Engineer: The target is a HotDog ACOT-type domain-containing protein: MGAISDETGKEQRKAMKKVEDSRTEQVYVIRSQHINPQGRLFGGYLMQWIDEMAGIVSRRHCGKMVTTASIDNLNFKAGAYQNDMVVLVGRMTYVGRTSMEVRVDTYVEDYRGNRRSINRAYLVMVAVDEEGIPVEVPGLLMETEAEHAEWAGGEKRYLLRKQRRAEGY

The starting design is an 82-residue minibinder: NDDDDSDDELKKMTLEELIKELIEALRHAVTATTIQIRVGERILNGENVEENKDILKAAIRQLEQLIDLIGDLIEEIKKKLQ

In silico complex, binder last:
């Protein structure tokens, strides 16, 4: 809990943006260039797409350049194969002063439109100026119980990341 | 200070724009309050107490921010009506 007295009486009001304003969905069709010799999607493509999704969502939230500070939980539960559709859904979960947490859900969609989840990643994005210095981001406006629950989880992950850095991880 | 743009943004808005923003802020405050009531009832009934406490804290924080915004909008509207 920071020192509230340092900001009392003159706190600058932050603009708040809705979770839905930056929510983004992307679909990729798996083609022969994306697969390894066993016919499975290379994990490197998924990692790139997940990072790109977090960049899009966070940039839409803050309107500034962003950089990836950390990625949690790149543990793909299942493979994807040629002619599968891979769907990524990104949304904001938590904001700090200059940092933003983006949740990216990855699904594989079959020809009938049924989706099965293969990954959920949380990425920390930091807004930066032209010199790479962190800058402040808008607050997050939560409209549903689920979004408030996501904030609570994001705050816990933020504190865990802070603790790990203090312990040398 | 030329870099303090939050009050400047409200001052630049028309009366119609301010009223629309106030209505939206009030809608979000009603939502936050509704969530607090529902979650608070679960806590009092002993349902998922720790998880619901976390949700409640987030909802309270959101409502505090909305109250500040609502206050600023009301004051700017009053100025334009004078």
């Amino acid at each position: 809990m920071g020192a509230i007295s340092d900001e009392t009486g003159k706190e600058q009001r932050k603009a708040m943006k809705k979770v839905e304003d930056s929510r983004t969905e992307q679909v990729y069709v798996i083609r022969s260039q994306h697969i390894n010799p066993q016919g499975r999607l290379f994990g490197g493509y998924l990692m790139q797409w997940i990072d790109e999704m977090a960049g899009i969502v966070s940039r839409r939230h803050c309107g500034k350049m962003v950089t990836t500070a950390s990625i949690d939980n790149l543990n793909f539960k299942a493979g994807a194969y040629q002619n599968d559709m891979v769907v990524l859904v990104g949304r904001m979960t938590y904001v700090g002063r200059t940092s933003m947490e983006v949740r990216v859900d990855t699904y594989v969609e079959d020809y009938r439109g049924n989706r099965r989840s293969i990954n959920r990643a949380y990425l920390v994005m930091v807004a930066v100026d032209e010199e790479g210095i962190p800058v402040e981001v808008p607050g997050l406006l939560m409209e549903t119980e689920a979004e408030h629950a996501e904030w609570a989880g994001g705050e816990k992950r933020y504190l865990l990341r802070k603790q790990r850095r203090a312990e040398g991880y | 200070n030329d870099d303090d743009d939050s009050d400047d943004e409200l001052k630049k808005m028309t009366l119609e724009e301010l009223i629309k923003e106030l209505i939206e802020a009030l809608r979000h405050a009603v939502t936050a309050t509704t969530i607090q009531i529902r979650v608070g009832e679960r806590i009092l009934n002993g349902e998922n107490v720790e998880e619901n406490k976390d949700i409640l804290k987030a909802a309270i924080r959101q409502l505090e921010q909305l109250i500040d915004l609502i206050g600023d909008l009301i004051e700017e509207i009053k100025k334009k009506l004078q």

Where do they meet?

Analyst: The binder's second and third helices cover the target's stretch from Leu141 to Thr144 and its helix from Glu145 to Lys156, with target Arg13 and Met16 alongside. None of these binders has been made or assayed, so structures and binding effects alike are predictions.

Engineer: What does Asp4Ser do in round one?

Analyst: Predicted affinity is essentially unchanged. Neither side chain keeps a steady hold on the target from this binder loop, and the starting design remains the running best.

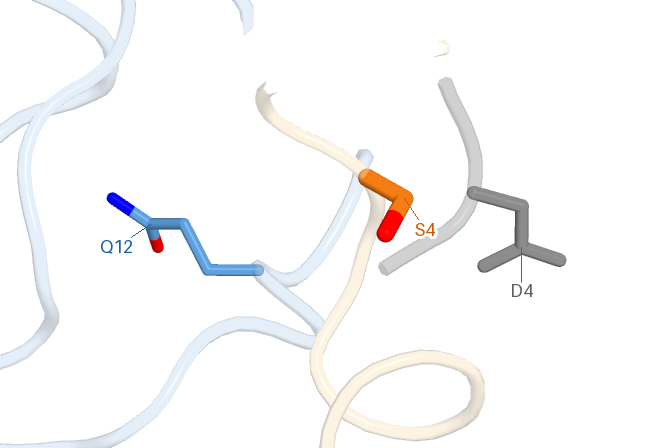
Asp4Ser near target Gln12, with the old side chain gray, the new one orange and the target blue. Throughout, dashed lines are the polar contacts of just the one model drawn; a bond that most other predictions lack is treated as absent in the text.

Engineer: And Glu51Leu in round two?

Analyst: Predicted binding stays about level, so the substitution is dropped. Position 51 lies in the binder's third helix but makes no lasting target contact, whether charged or hydrophobic.

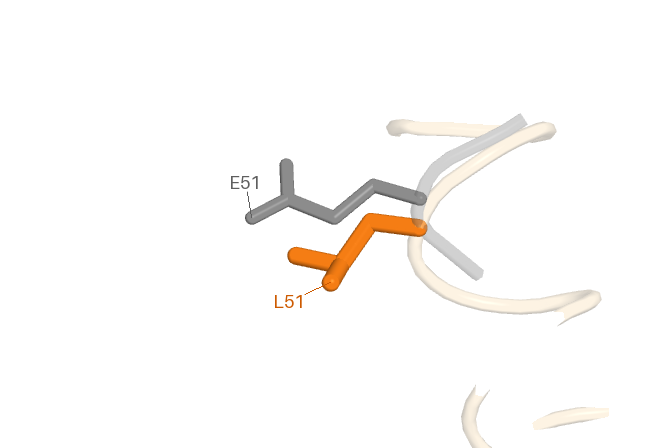
Glu51Leu, with no target residue close enough to draw.

Engineer: Round three tries Ile55Ala. What happens?

Analyst: Predicted affinity falls sharply. The isoleucine, on the third helix, rests against target Ala149, and the alanine variant has no reliable binding arrangement. A methyl group is probably too short to fill the space opposite such a small partner.

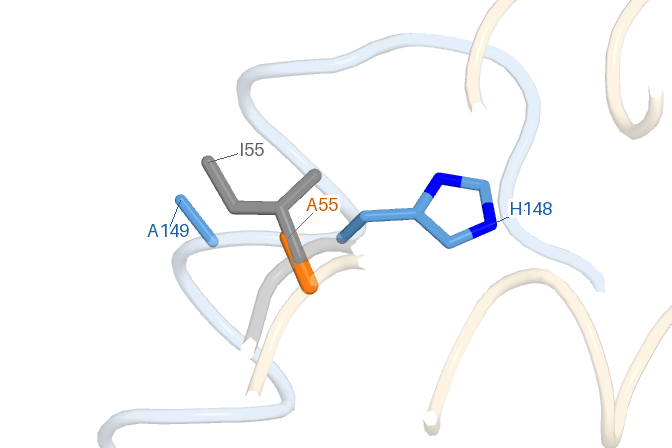
Ile55Ala beside target His148 and Ala149.

Engineer: How about Ala58Ser, Arg61Lys and Gln62Leu in round four?

Analyst: This third-helix trio is predicted to boost binding and becomes the running best. Ser58 keeps alanine's contacts with target His148 and Trp151 and adds a hydrogen bond to that histidine. Lys61 trades arginine's contact with Trp151 for a salt bridge to target Glu155. Leu62 still lies against target Leu141, Met142 and His148, but loses glutamine's hydrogen bond to the Met142 backbone. Binder Thr31 also gains contact with target Glu143. No single substitution can take the credit.

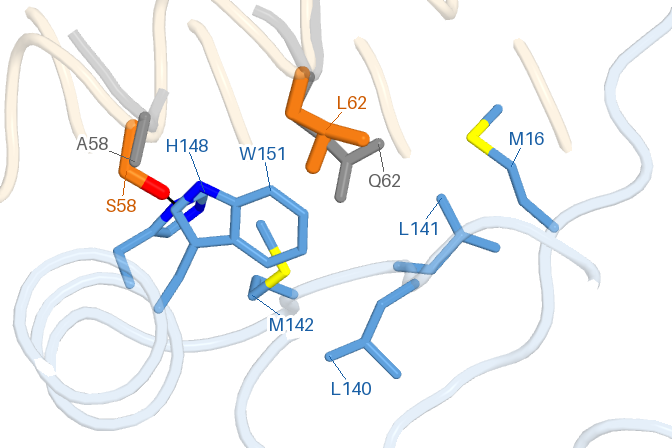
Gln62Leu and Ala58Ser among target Leu141, Met142, His148 and Trp151.

Engineer: What comes of Ile35Phe in round five?

Analyst: It is predicted to diminish binding greatly. Ile35, on the binder's second helix, nestles against target Thr144, Glu145 and His148. With phenylalanine the binder cannot be placed confidently, perhaps because a rigid ring fits poorly where the target's loop meets its helix.

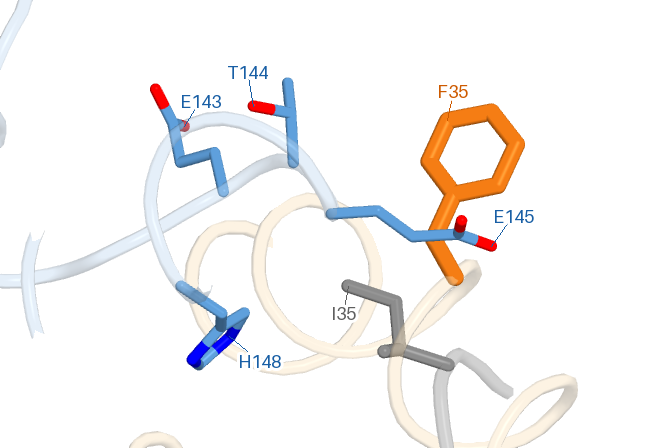
Ile35Phe laid onto the earlier pose, near target Thr144, Glu145 and His148.

Engineer: Round six combines Asp54Glu, Leu62Gly and Leu69Phe. The result?

Analyst: Predicted affinity falls steeply, leaving no dependable pose. In the running best, Asp54 touches target Ala152 and pairs with target Lys156, Leu62 covers target Leu141, Met142 and His148, and Leu69 has no steady partner. Glycine would strip away the packing at 62 and could loosen the third helix, though the effects are not separated.

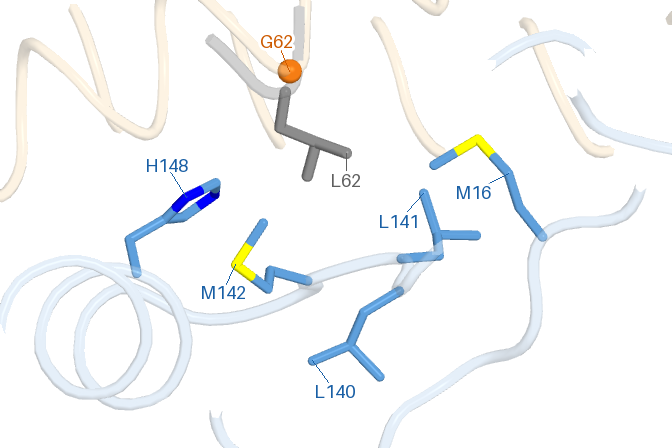
Leu62Gly facing target Leu141, Met142 and His148.

Engineer: And Asp54Glu alone, in round seven?

Analyst: That is predicted to diminish binding, though less than the trio. Glu54 only grazes target Ala152 and loses the salt bridge to target Lys156, while binder Lys61 loses its bridge to target Glu155. The charge is the same, so the extra length seems responsible.

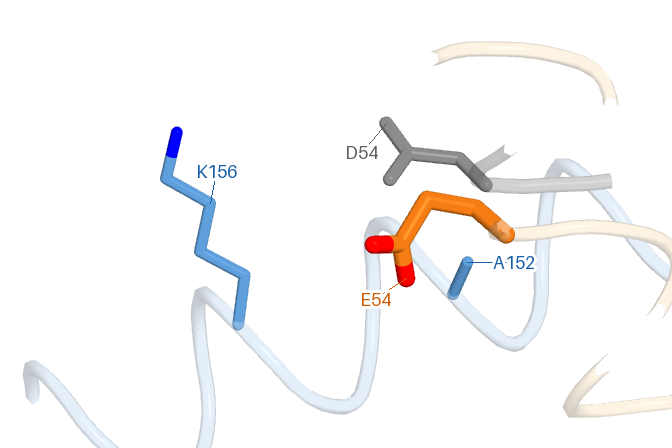
Asp54Glu beside target Ala152 and Lys156.

Engineer: What about Asp4Ala, His28Gln and Arg42Ala in round eight?

Analyst: Predicted affinity falls a long way, and the binder's placement becomes uncertain. Asp4 merely brushes target Lys10, but on the second helix His28 leans on target Lys18 and Leu141, and Arg42 forms a salt bridge with target Glu145. Losing the ring, the bridge or both plausibly explains it.

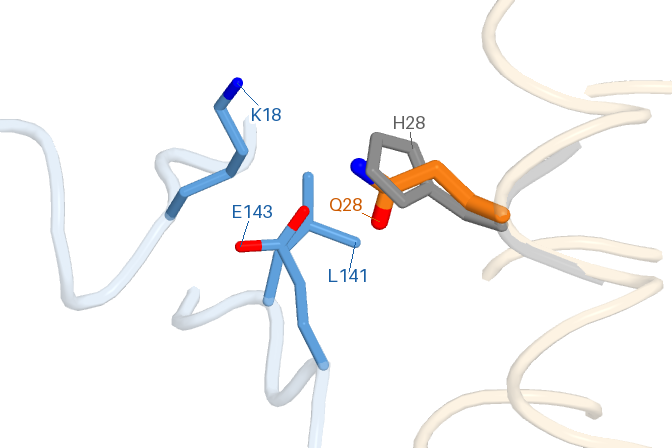
His28Gln laid onto the earlier pose, near target Lys18, Leu141 and Glu143.

Engineer: How does Ile35His fare in round nine?

Analyst: A large fall in affinity is predicted. Isoleucine's fit against target Thr144, Glu145 and His148 gives way to an unsettled complex. As with phenylalanine, a flat ring appears a poor replacement for a branched aliphatic chain.

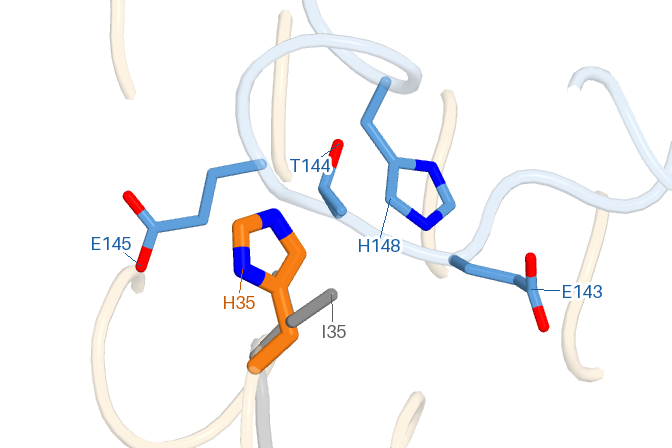
Ile35His laid onto the earlier pose, by target Thr144, Glu145 and His148.

Engineer: Round ten brings Leu62Gln. What follows?

Analyst: Predicted affinity rises, making this the running best. The restored glutamine keeps leucine's neighbours, and its amide regains the hydrogen bond to the target's Met142 backbone. That apparently outweighs binder Ile35 losing target His148 and binder Lys61 losing target Glu155. It also suggests that round four's gain comes from Ser58, Lys61 or both, which carry forward.

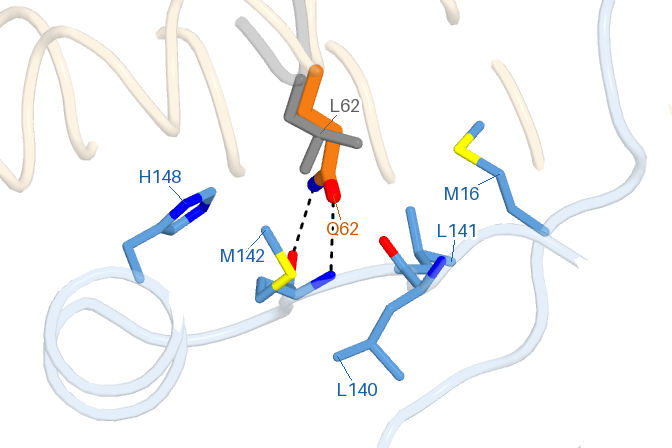
Leu62Gln against target Leu141, Met142 and His148.

Engineer: And Ala59Gln in round eleven?

Analyst: It is predicted to diminish binding severely. Both side chains touch target His148 from the third helix, but binder Arg38 loses its salt bridge to target Glu145, and binder Arg27 ends up near the similarly positive target Lys18. The larger residue may nudge the binder out of alignment.

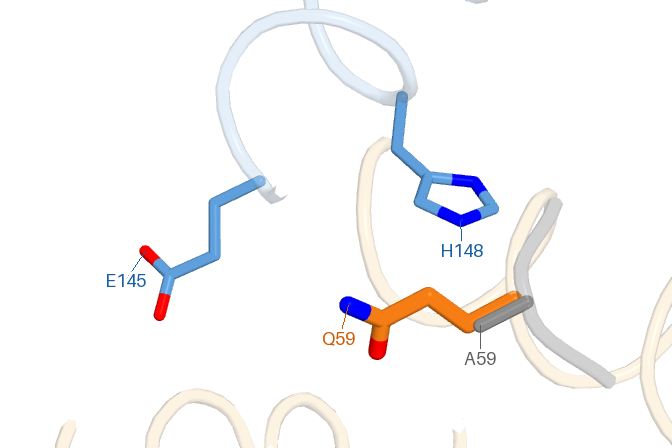
Ala59Gln next to target Glu145 and His148.

Engineer: Round twelve applies Ile35His to the current running best. What happens there?

Analyst: Again predicted affinity falls sharply. Isoleucine here contacts target Thr144 and Glu145, while histidine yields no trustworthy pose. The preference holds with either leucine or glutamine at binder position 62.

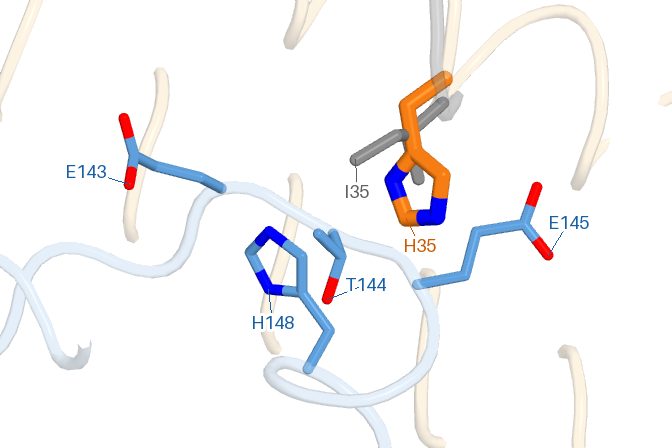
Ile35His laid onto the earlier pose, beside target Glu143, Thr144, Glu145 and His148.

Engineer: What does Thr31Asn do in round thirteen?

Analyst: This substitution is predicted to boost binding and joins the running best. Threonine, on the second helix, simply rests against target Glu143, whereas asparagine hydrogen-bonds to that residue's backbone. Binder Ile55 also gains contact with target Glu145. Loops often leave backbone groups unpaired, which may be why an amide suits this spot.

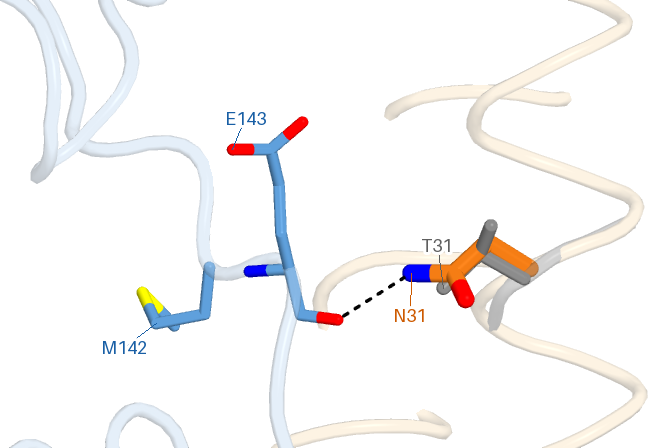
Thr31Asn near target Met142 and Glu143.

Engineer: Round fourteen has Ser6Asp, Ser58Ala and Gln62Asn. How do they do?

Analyst: Predicted affinity falls heavily, and the binder shifts. Position 6, in the first helix, loses a faint contact with target Arg13. Ala58 touches target His148 and Trp151 but lacks serine's hydrogen bond. Asn62 bonds to the target's Met142 backbone and His148, yet no longer reaches Leu141.

Elsewhere, binder His28, Gln65 and Leu66 gain contacts, while Val39 and Ile55 lose target Glu145 and Asp54 loses target Ala152. The shorter amide might pull the binder out of register, but no substitution is isolated.

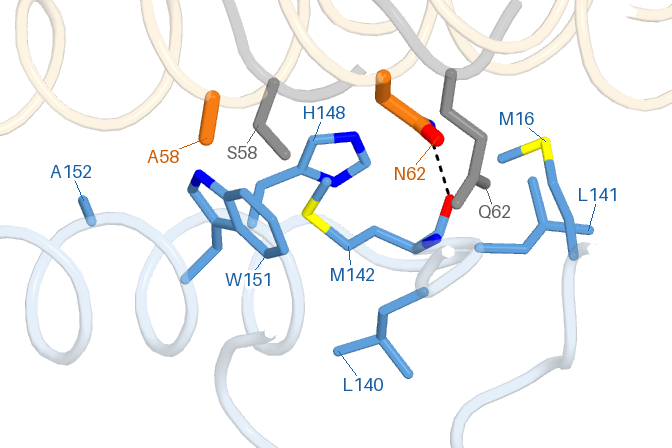
Gln62Asn and Ser58Ala among target Leu141, Met142, His148 and Trp151.

Engineer: What of Ile55His, Ser58Met and Asp72Gln in round fifteen?

Analyst: Together they are predicted to diminish binding greatly, with no convincing docked arrangement. Each alters a third-helix contact: Ile55 against target Glu145 and Ala149, Ser58's hydrogen bond to target His148, and Asp72's salt bridge to target Arg13. Crowding and lost polar pairing could both contribute.

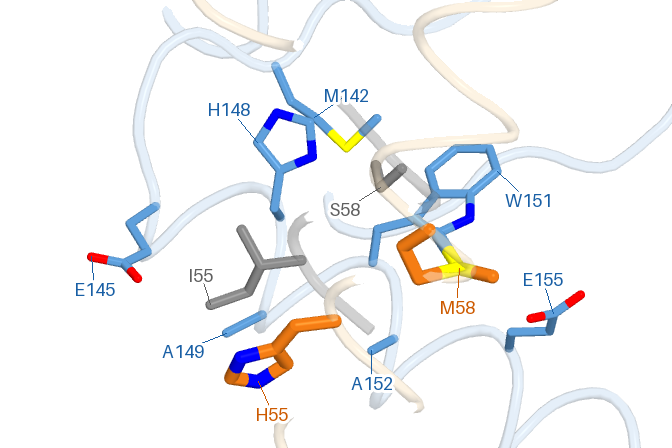
Ser58Met and Ile55His near target Glu145, His148, Ala149 and Trp151.

Engineer: And Ser6Thr, Asn31Asp and Gln62Phe in round sixteen?

Analyst: Predicted affinity falls far below the running best, and the pose is unresolved. Ser6 only skims target Arg13, but Asn31 and Gln62 both bond to the target's backbone. Aspartate would bring negative charge near target Glu143, and phenylalanine cannot replace glutamine's hydrogen bond, so either could be responsible.

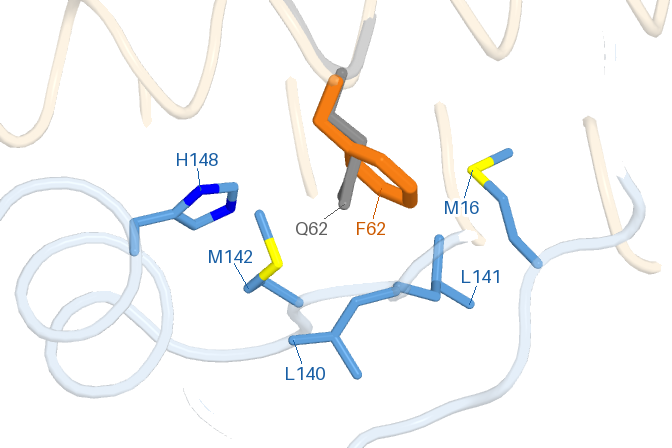
Gln62Phe laid onto the earlier pose, against target Leu141, Met142 and His148.

Engineer: Which design comes out best overall?

Analyst: The one from round thirteen, whose predicted affinity is far above the start and whose interface is modelled with confidence. It carries Thr31Asn, Ala58Ser and Arg61Lys: NDDDDSDDELKKMTLEELIKELIEALRHAVNATTIQIRVGERILNGENVEENKDILKSAIKQLEQLIDLIGDLIEEIKKKLQ

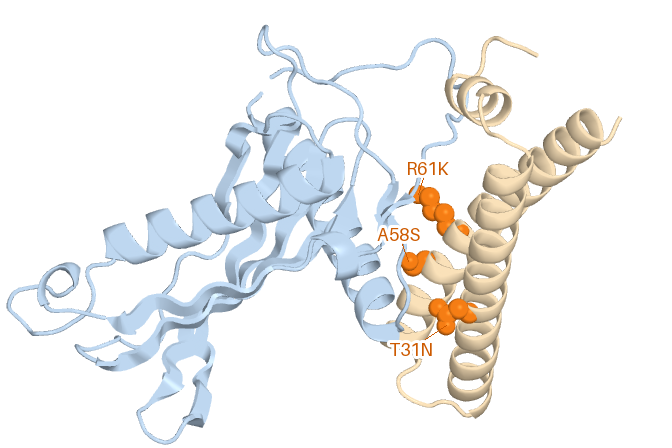
The final complex, with the target pale blue, the binder pale orange and the side chains that differ from the start as orange spheres.

Engineer: So what does this target want from a binder?

Analyst: The predictions favor amides that reach the backbone of its loop: binder Asn31 to target Glu143, and binder Gln62 to target Met142. Along the target's helix, they favor branched hydrophobic side chains at binder positions 35 and 55, a small alanine at 59, and aspartate over glutamate at 54, opposite target Lys156.

Binder Ser58's hydrogen bond to target His148 also looks useful, as do the salt bridges from binder Arg42 and Asp72 to target Glu145 and Arg13, although that evidence comes only from combined substitutions. The changes to avoid are rings at 35, trimming 55 to alanine, enlarging 59 to glutamine, and giving up the glutamine at 62.